The target is a rhodanese-like domain-containing protein from Ilyomonas limi.

Target sequence: MRPAITKQEVQLLQQTNASVKMVDIRAIEEYEKQHIPRVMNIPAEHLNDNLIVFDREDIIVCICTHGKERSQQAAELLYHQGFKNTFYLLGGTAGWLNQETPLAKASTDISLLHLEAAMNNREN

Starting binder sequence: MRRERLREVFELLERALRGEDPELAEILLRGLEEAMEDYLEEEGEGDPRREAIDALRKLARLAMFLEDARLAQRALSVLSRIYGRVEREA

Predicted starting complex, target first:
Amino acid sequence: MRPAITKQEVQLLQQTNASVKMVDIRAIEEYEKQHIPRVMNIPAEHLNDNLIVFDREDIIVCICTHGKERSQQAAELLYHQGFKNTFYLLGGTAGWLNQETPLAKASTDISLLHLEAAMNNREN
Amino acid sequence: MRRERLREVFELLERALRGEDPELAEILLRGLEEAMEDYLEEEGEGDPRREAIDALRKLARLAMFLEDARLAQRALSVLSRIYGRVEREA
Repeated sequence: MRPAITKQEVQLLQQTNASVKMVDIRAIEEYEKQHIPRVMNIPAEHLNDNLIVFDREDIIVCICTHGKERSQQAAELLYHQGFKNTFYLLGGTAGWLNQETPLAKASTDISLLHLEAAMNNREN
Repeated sequence: MRRERLREVFELLERALRGEDPELAEILLRGLEEAMEDYLEEEGEGDPRREAIDALRKLARLAMFLEDARLAQRALSVLSRIYGRVEREA
């Protein structure tokens, strides 16, 4: 089973000379609705036909919505095709987009909680 | 020369993709596929074939950064098909 990789680990690798290729393996309709910026889309059923984009030394991160079975299976496919540095993104697109803040932005999230509480106390 | 014409098509296609111009890119992708087939039918092997492979990979890498997902998918599909032919016929 190919291992997961976290957003923080990906971002650390992107600060090095390592070649990191992030690939969203969802259907184009899901990708167009919401995706991680600057991440390419190759639907899983076309992945084996589009290996030209990958080098053997790439760190490849397979991404679906929640980082579960679909992205794990895509990572396994690429591993068996000879791309030995393949992972799946823990938490997927949803996790990545919700983990936008370092610790310094925690106060902003508190403000959002206050807004939600205010909206829930409103009568219809 | 077919090699020079092919190189020109690669250069124009790169500019069209970078400008995210889907109408121009589609025309050039079709032209590239046709030009490559003619090139492979007449060309032998060695440096010209490797040059074509390098150019195809360069364009495929460029497509990875396009915000227009449909353009990116179309470009990758065509480039991957051509790449498979070049590799198979080597």

All structures and binding effects here are computed predictions, not experimental measurements.

The first step is F65Y, in binder helix 3, where F65 only grazes target R38. All told, the F65Y variant is predicted to bind the target more strongly, and it becomes the current lead. Y65 lightly brushes target K21 and R38. Its hydroxyl may suit these charged neighbours better than a bare ring, though such faint contacts do not establish a cause.

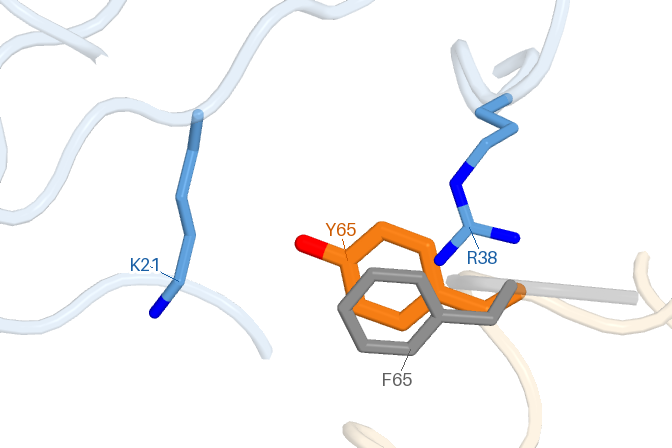
F65Y near target K21 and R38, with the old side chain in gray, the new one in orange and target residues in blue. The close-ups each come from a single predicted structure, whose polar contacts are dashed; the description keeps to bonds found in a majority of the models.

Next, L76N and Y83N enter helix 4 together. L76 rests against target I42, N50 and V53, and Y83 against target I52. As far as predicted binding goes, the pair is highly detrimental, and it is dropped. The variant cannot be placed reliably on the target. Small polar amides probably cover these largely hydrophobic spots poorly, but the two effects cannot be separated.

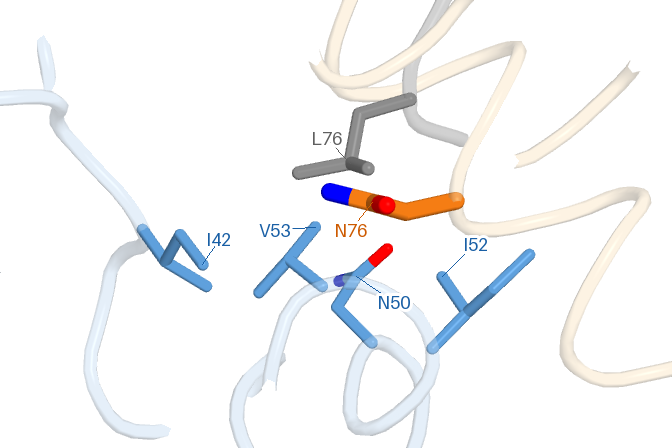
L76N, overlaid on the earlier design's pose, with target I42, N50, I52 and V53.

The following step combines R57N in helix 3 with R70E in helix 4. R57 lies against target I52, hydrogen-bonds to the backbone of I52 and F54, and forms a salt bridge with D55. R70 contacts target I28 and E32, pairing its charge with the latter. The complex bearing both substitutions is likely far looser than with the current lead, which stays. No dependable binding arrangement emerges. Asparagine cannot form a salt bridge, and glutamate would bring negative charge toward an acidic patch, so either could be responsible.

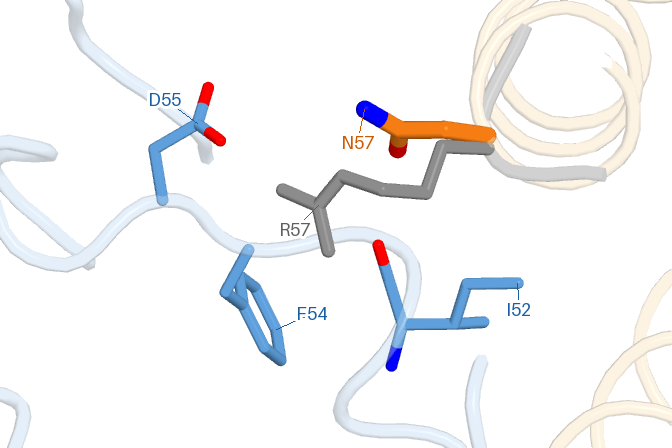
R57N, superimposed on the earlier design's pose, with target I52, F54 and D55.

Q73L alters a helix 4 glutamine that touches target I28 and P43 and hydrogen-bonds to the backbone of N41. Q73L in the binder likely makes a much poorer partner than the current lead, and it is discarded. Its position on the target becomes uncertain. Leucine could offer nonpolar contact but has no side-chain hydrogen-bonding group, so it may leave the target's backbone covered and without a partner.

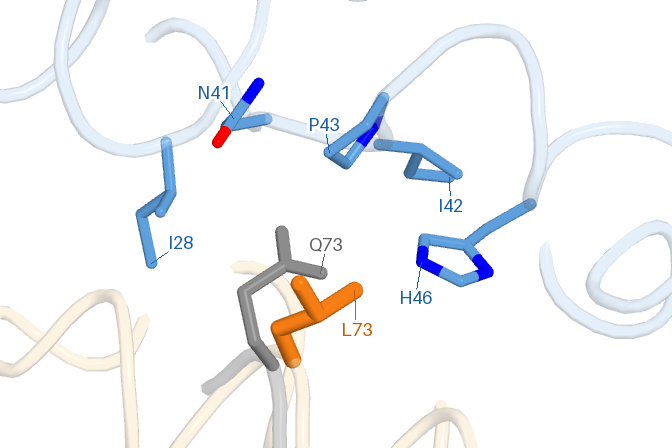
Q73L with target I28, N41, I42, P43 and H46.

A69P comes at the start of helix 4, where A69 sits against target I28 and Y31. Once A69P is introduced, the modelled interaction strengthens, and the substitution is kept. P69 retains those neighbours and also reaches target E32. Proline is well tolerated in a helix's first turn, where its amide hydrogen is not needed for helical bonding. Here it may stiffen the backbone while offering more surface.

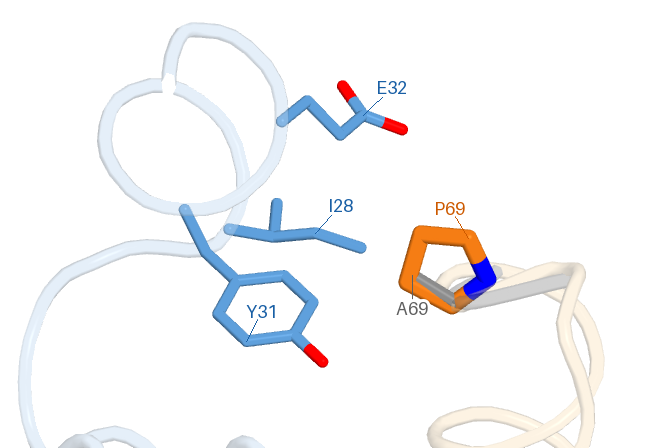
A69P with target I28, Y31 and E32.

R57N, L76P and Y83H are then tried together. R57 bonds to the backbone of target I52 and pairs with D55, L76 meets target I42 and N50, and Y83 leans on I52. All told, this variant is expected to bind far more weakly, so the current lead stands. The model finds no convincing placement. A proline in the middle of helix 4 could break its hydrogen bonding, although the changes at 57 and 83 may also be costly.

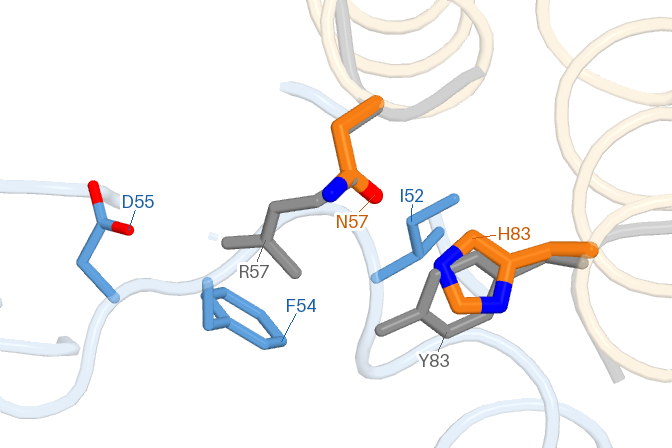
R57N and Y83H, overlaid on the earlier design's pose, with target I52, F54 and D55.

L76S changes only the leucine that meets target I42 and N50. For predicted binding, L76S is severely detrimental and is not kept. No reliable bound structure is obtained. This step isolates position 76, and suggests that a short polar side chain cannot fill the space leucine occupies beside target I42.

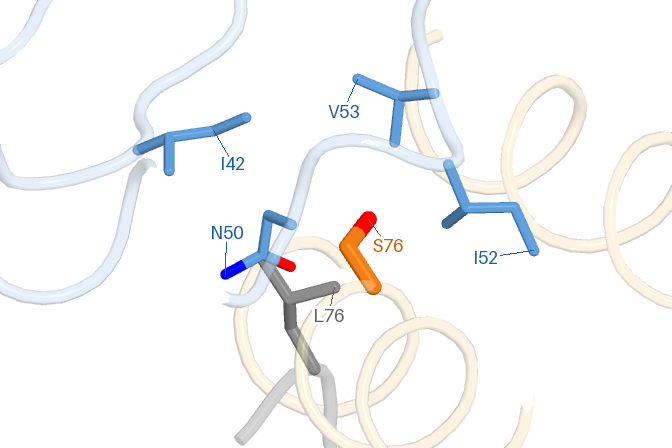
L76S with target I42, N50, I52 and V53.

L76H puts a ring in place of the same leucine, against target I42 and N50. The complex bearing L76H is likely much looser than with the current lead, and leucine stays. Again the binding arrangement is unresolved. Bulk alone seems insufficient: histidine is flat and polar, and the site probably needs leucine's shape or nonpolar character.

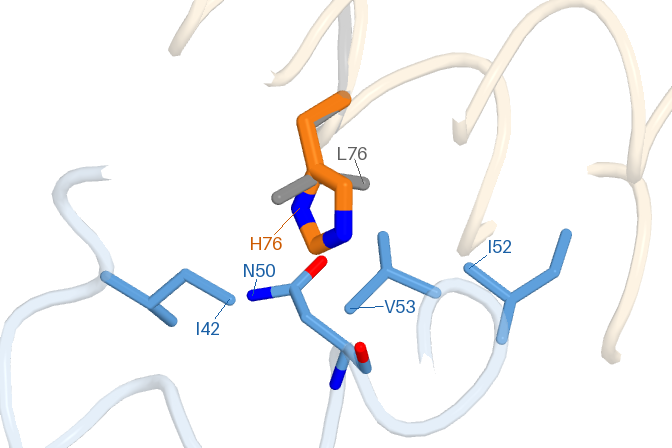
L76H, set onto the earlier design's pose, with target I42, N50, I52 and V53.

The next step pairs R61K in helix 3 with G84R in helix 4. R61 forms a salt bridge with target D55 while lying near the similarly charged target K21, and G84 makes no lasting contact. With R61K and G84R, the binder is likely better than the current lead, and it takes over. K61 keeps both the salt bridge and the uncomfortable proximity to K21, and adds contact with target V53. R84 lies against target D49 and hydrogen-bonds to its backbone. Arginine also favors a helix more than glycine does. Either substitution, or both, could supply the gain.

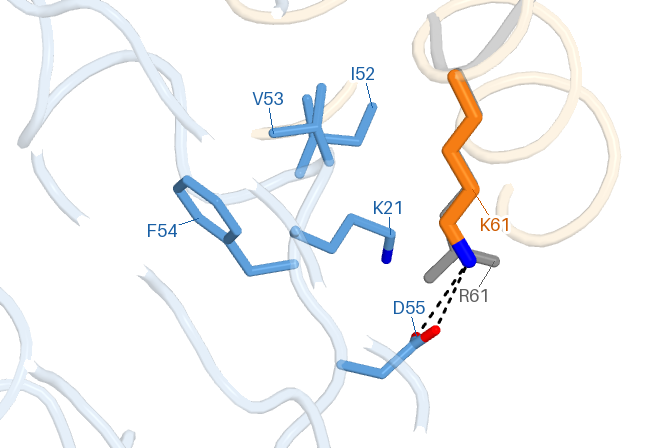
R61K with target K21, I52, V53, F54 and D55.

I53K affects a binder residue in helix 3 that has no persistent contact with the target. Once I53K is introduced, the predicted interaction remains essentially unaltered, and the current lead is retained. K53 also stays clear of the target, which probably explains the indifference. Elsewhere, binder Q73 picks up a hydrogen bond to the backbone of target N41, without evident benefit.

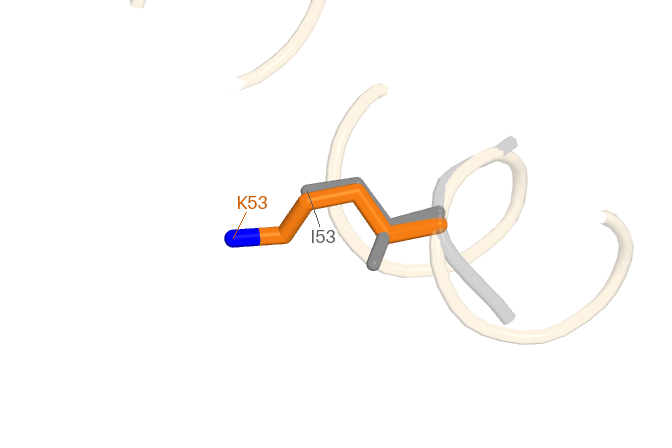
I53K, with no target residue near enough to be drawn.

R57K, D68N and A72G arrive together. R57 contacts target I52, bonds to the backbone of I52 and F54, and pairs with D55. Neither D68, in the loop before helix 4, nor A72, within that helix, touches the target consistently. All told, the variant is predicted to bind more strongly, and all three substitutions carry forward.

K57 gives up the backbone bonds but keeps the I52 contact and the salt bridge, while N68 and G72 remain out of contact. Binder M64 now reaches target I42, and Y65 settles against target R38. Binder Q73 bonds to the backbone of target N41, but loses its other hydrogen bond to that residue and its contact with I28 and P43. A subtle reseating of the helices may be responsible, though no single substitution can be credited.

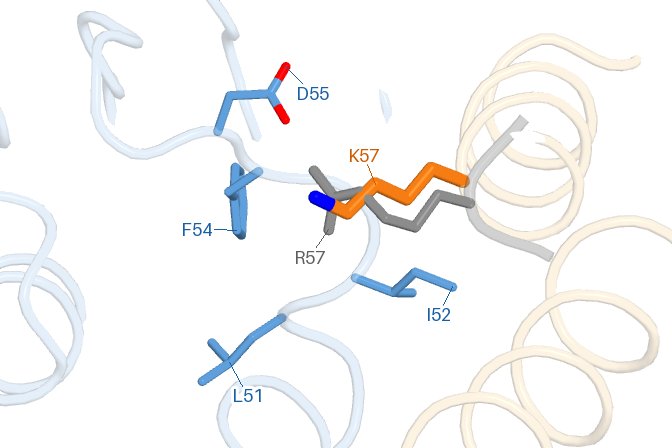
R57K with target L51, I52, F54 and D55.

The next set is A60P and M64K in helix 3, with L76I in helix 4. A60 touches target I52, M64 rests on target M40 and I42, and L76 meets I42 and N50. Where predicted binding is concerned, the combination is highly detrimental, and it is rejected. The variant has no trustworthy placement. Proline may kink the helix, lysine brings charge to a hydrophobic patch, and isoleucine branches closer to the backbone than leucine. Their separate costs are unknown.

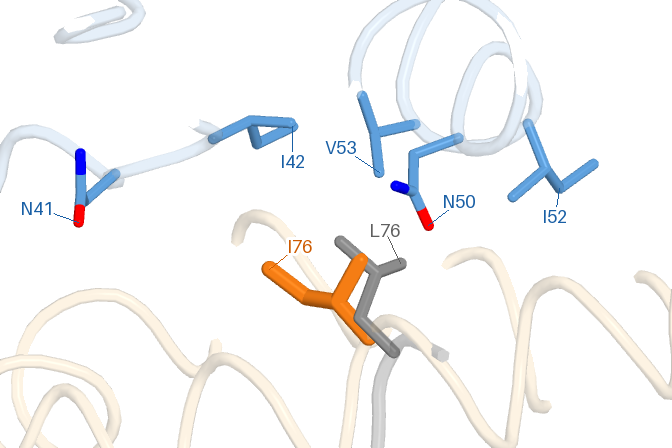
L76I with target N41, I42, N50, I52 and V53.

S77N changes a helix 4 serine that just skims target N50. The complex bearing S77N is likely about as tight as with the current lead, so serine stays. N77 skims N50 in the same way, while binder P69 loses contact with target I28. Exchanging one small polar group for another at the interface's edge appears to matter little.

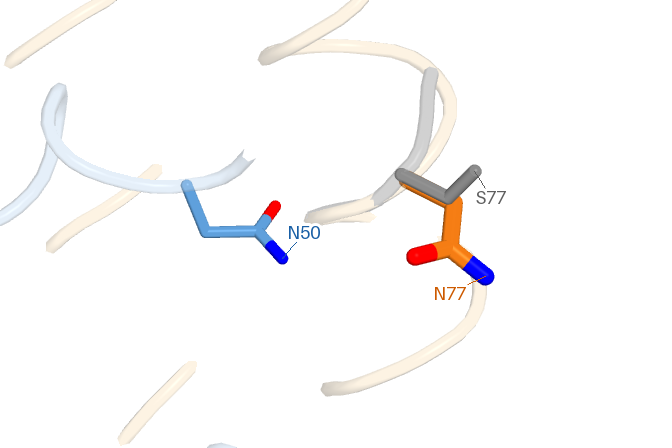
S77N beside target N50.

Y65L, R70F and Y83L form the following step. Y65 lies against target R38 and M40, R70 touches target I28 and forms salt bridges with E29 and E32, and Y83 covers target I52. These substitutions likely make a far poorer binder than the current lead, and none is kept. The model cannot settle on a bound arrangement. Phenylalanine cannot pair with the glutamates, and the leucines have less reach than the tyrosines. Any of these losses could contribute.

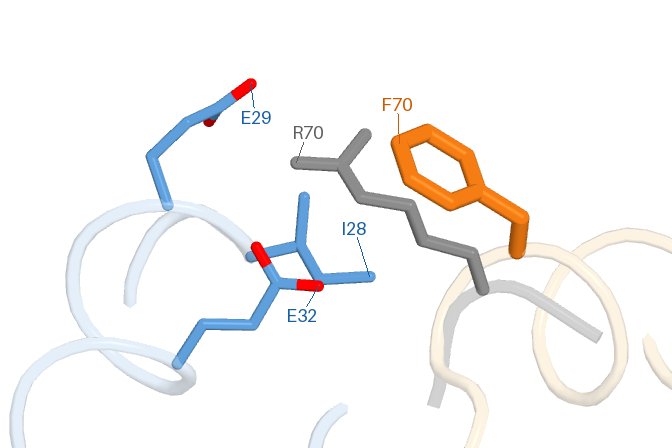
R70F, overlaid on the earlier design's pose, with target I28, E29 and E32.

R70A alone shortens the arginine that touches target I28 and pairs with E29 and E32. Once R70A is introduced, the modelled interaction weakens sharply, so arginine remains. A70 only grazes target I28 and E32, and the salt bridges are gone. The site seems to want a long, positive side chain, consistent with the earlier variants containing glutamate or phenylalanine here.

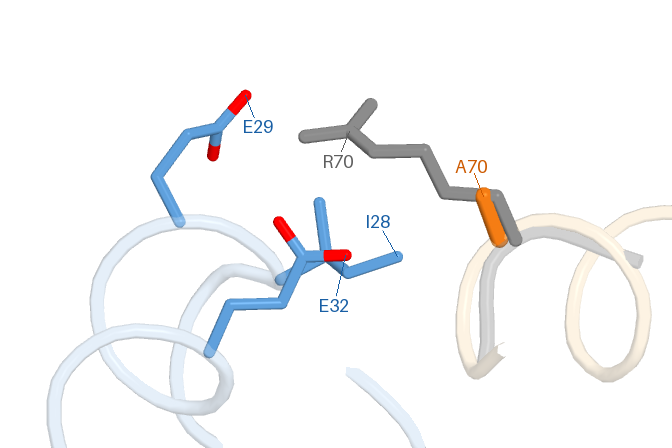
R70A with target I28, E29 and E32.

M64K, P69N and R70F are combined next. M64 contacts target M40 and I42, P69 sits against target I28, Y31 and E32, and R70 touches I28 while pairing with E29 and E32. All told, the variant is expected to bind much more weakly, and it is set aside. No credible complex results. Losing arginine could be enough, given R70A, so this step says little about 64 or 69 individually.

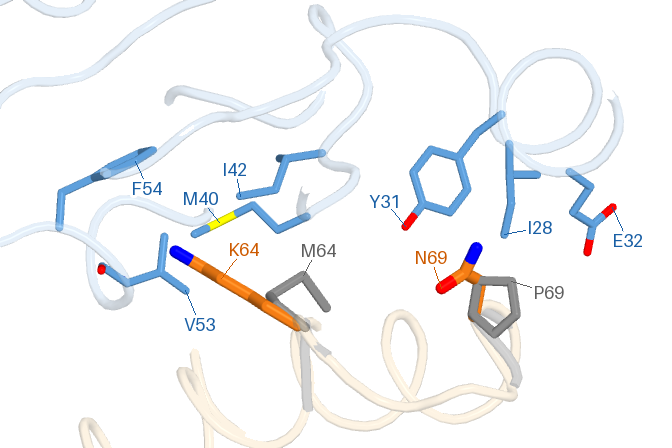
M64K and P69N, superimposed on the earlier design's pose, with target I28, Y31, E32, M40, I42, V53 and F54.

A60V enlarges the helix 3 alanine that touches target I52. As far as predicted binding goes, A60V is detrimental, and the current lead holds. V60 reaches target V53 as well as I52, and binder L76 also gains V53. However, binder K61 moves away from target V53 and K21, and M64 loses target I42. The branched side chain may wedge the surfaces apart, trading established contacts for less useful ones.

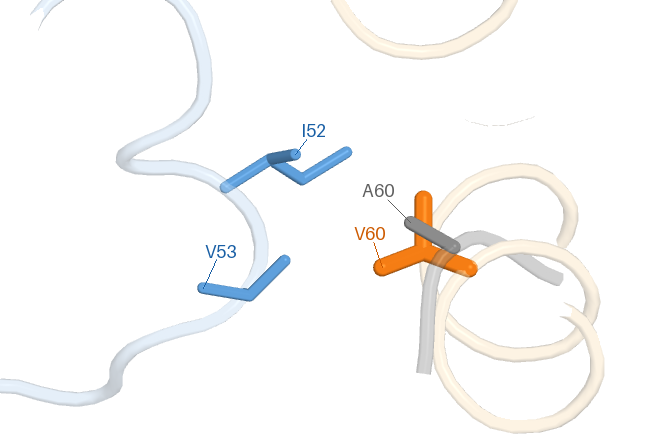
A60V with target I52 and V53.

The best design overall carries R57K, R61K, F65Y, D68N, A69P, A72G and G84R. It is predicted to bind far better than the starting binder, with a confidently modelled interface.

Final binder sequence: MRRERLREVFELLERALRGEDPELAEILLRGLEEAMEDYLEEEGEGDPRREAIDALKKLAKLAMYLENPRLGQRALSVLSRIYRRVEREA

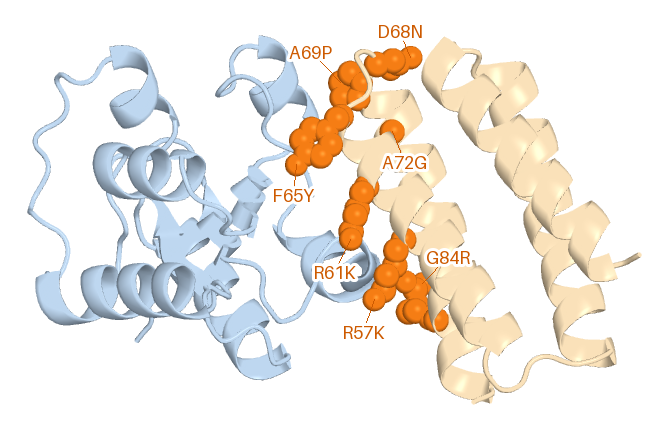
The whole final complex, with the target in pale blue, the binder in pale orange and side chains that differ from the start as orange spheres.

The predictions favor a binder whose helices 3 and 4 cover the target's hydrophobic M40, I42, I52 and V53, with polar and charged partners around them. Single substitutions give the clearest guidance: leucine at binder position 76 against target I42 and N50, glutamine at 73 for the backbone of target N41, and arginine at 70 for target E29 and E32. They also favor a small alanine at 60, tyrosine at 65 near target R38, and proline at 69 against target I28 and Y31.

Support is less direct for the other binder contacts: lysines at 57 and 61 for target D55, methionine at 64 on target M40 and I42, serine at 80 hydrogen-bonding to target N50, tyrosine at 83 on target I52, and arginine at 84 for the backbone of target D49. Binder positions 53 and 77 tolerate the substitutions tried. The predictions argue against polar residues at 76, a nonpolar replacement at 73, loss of the long positive side chain at 70, and extra bulk at 60. Mid-helix prolines and a charge at 64 are also suspect, though they appear only in combinations.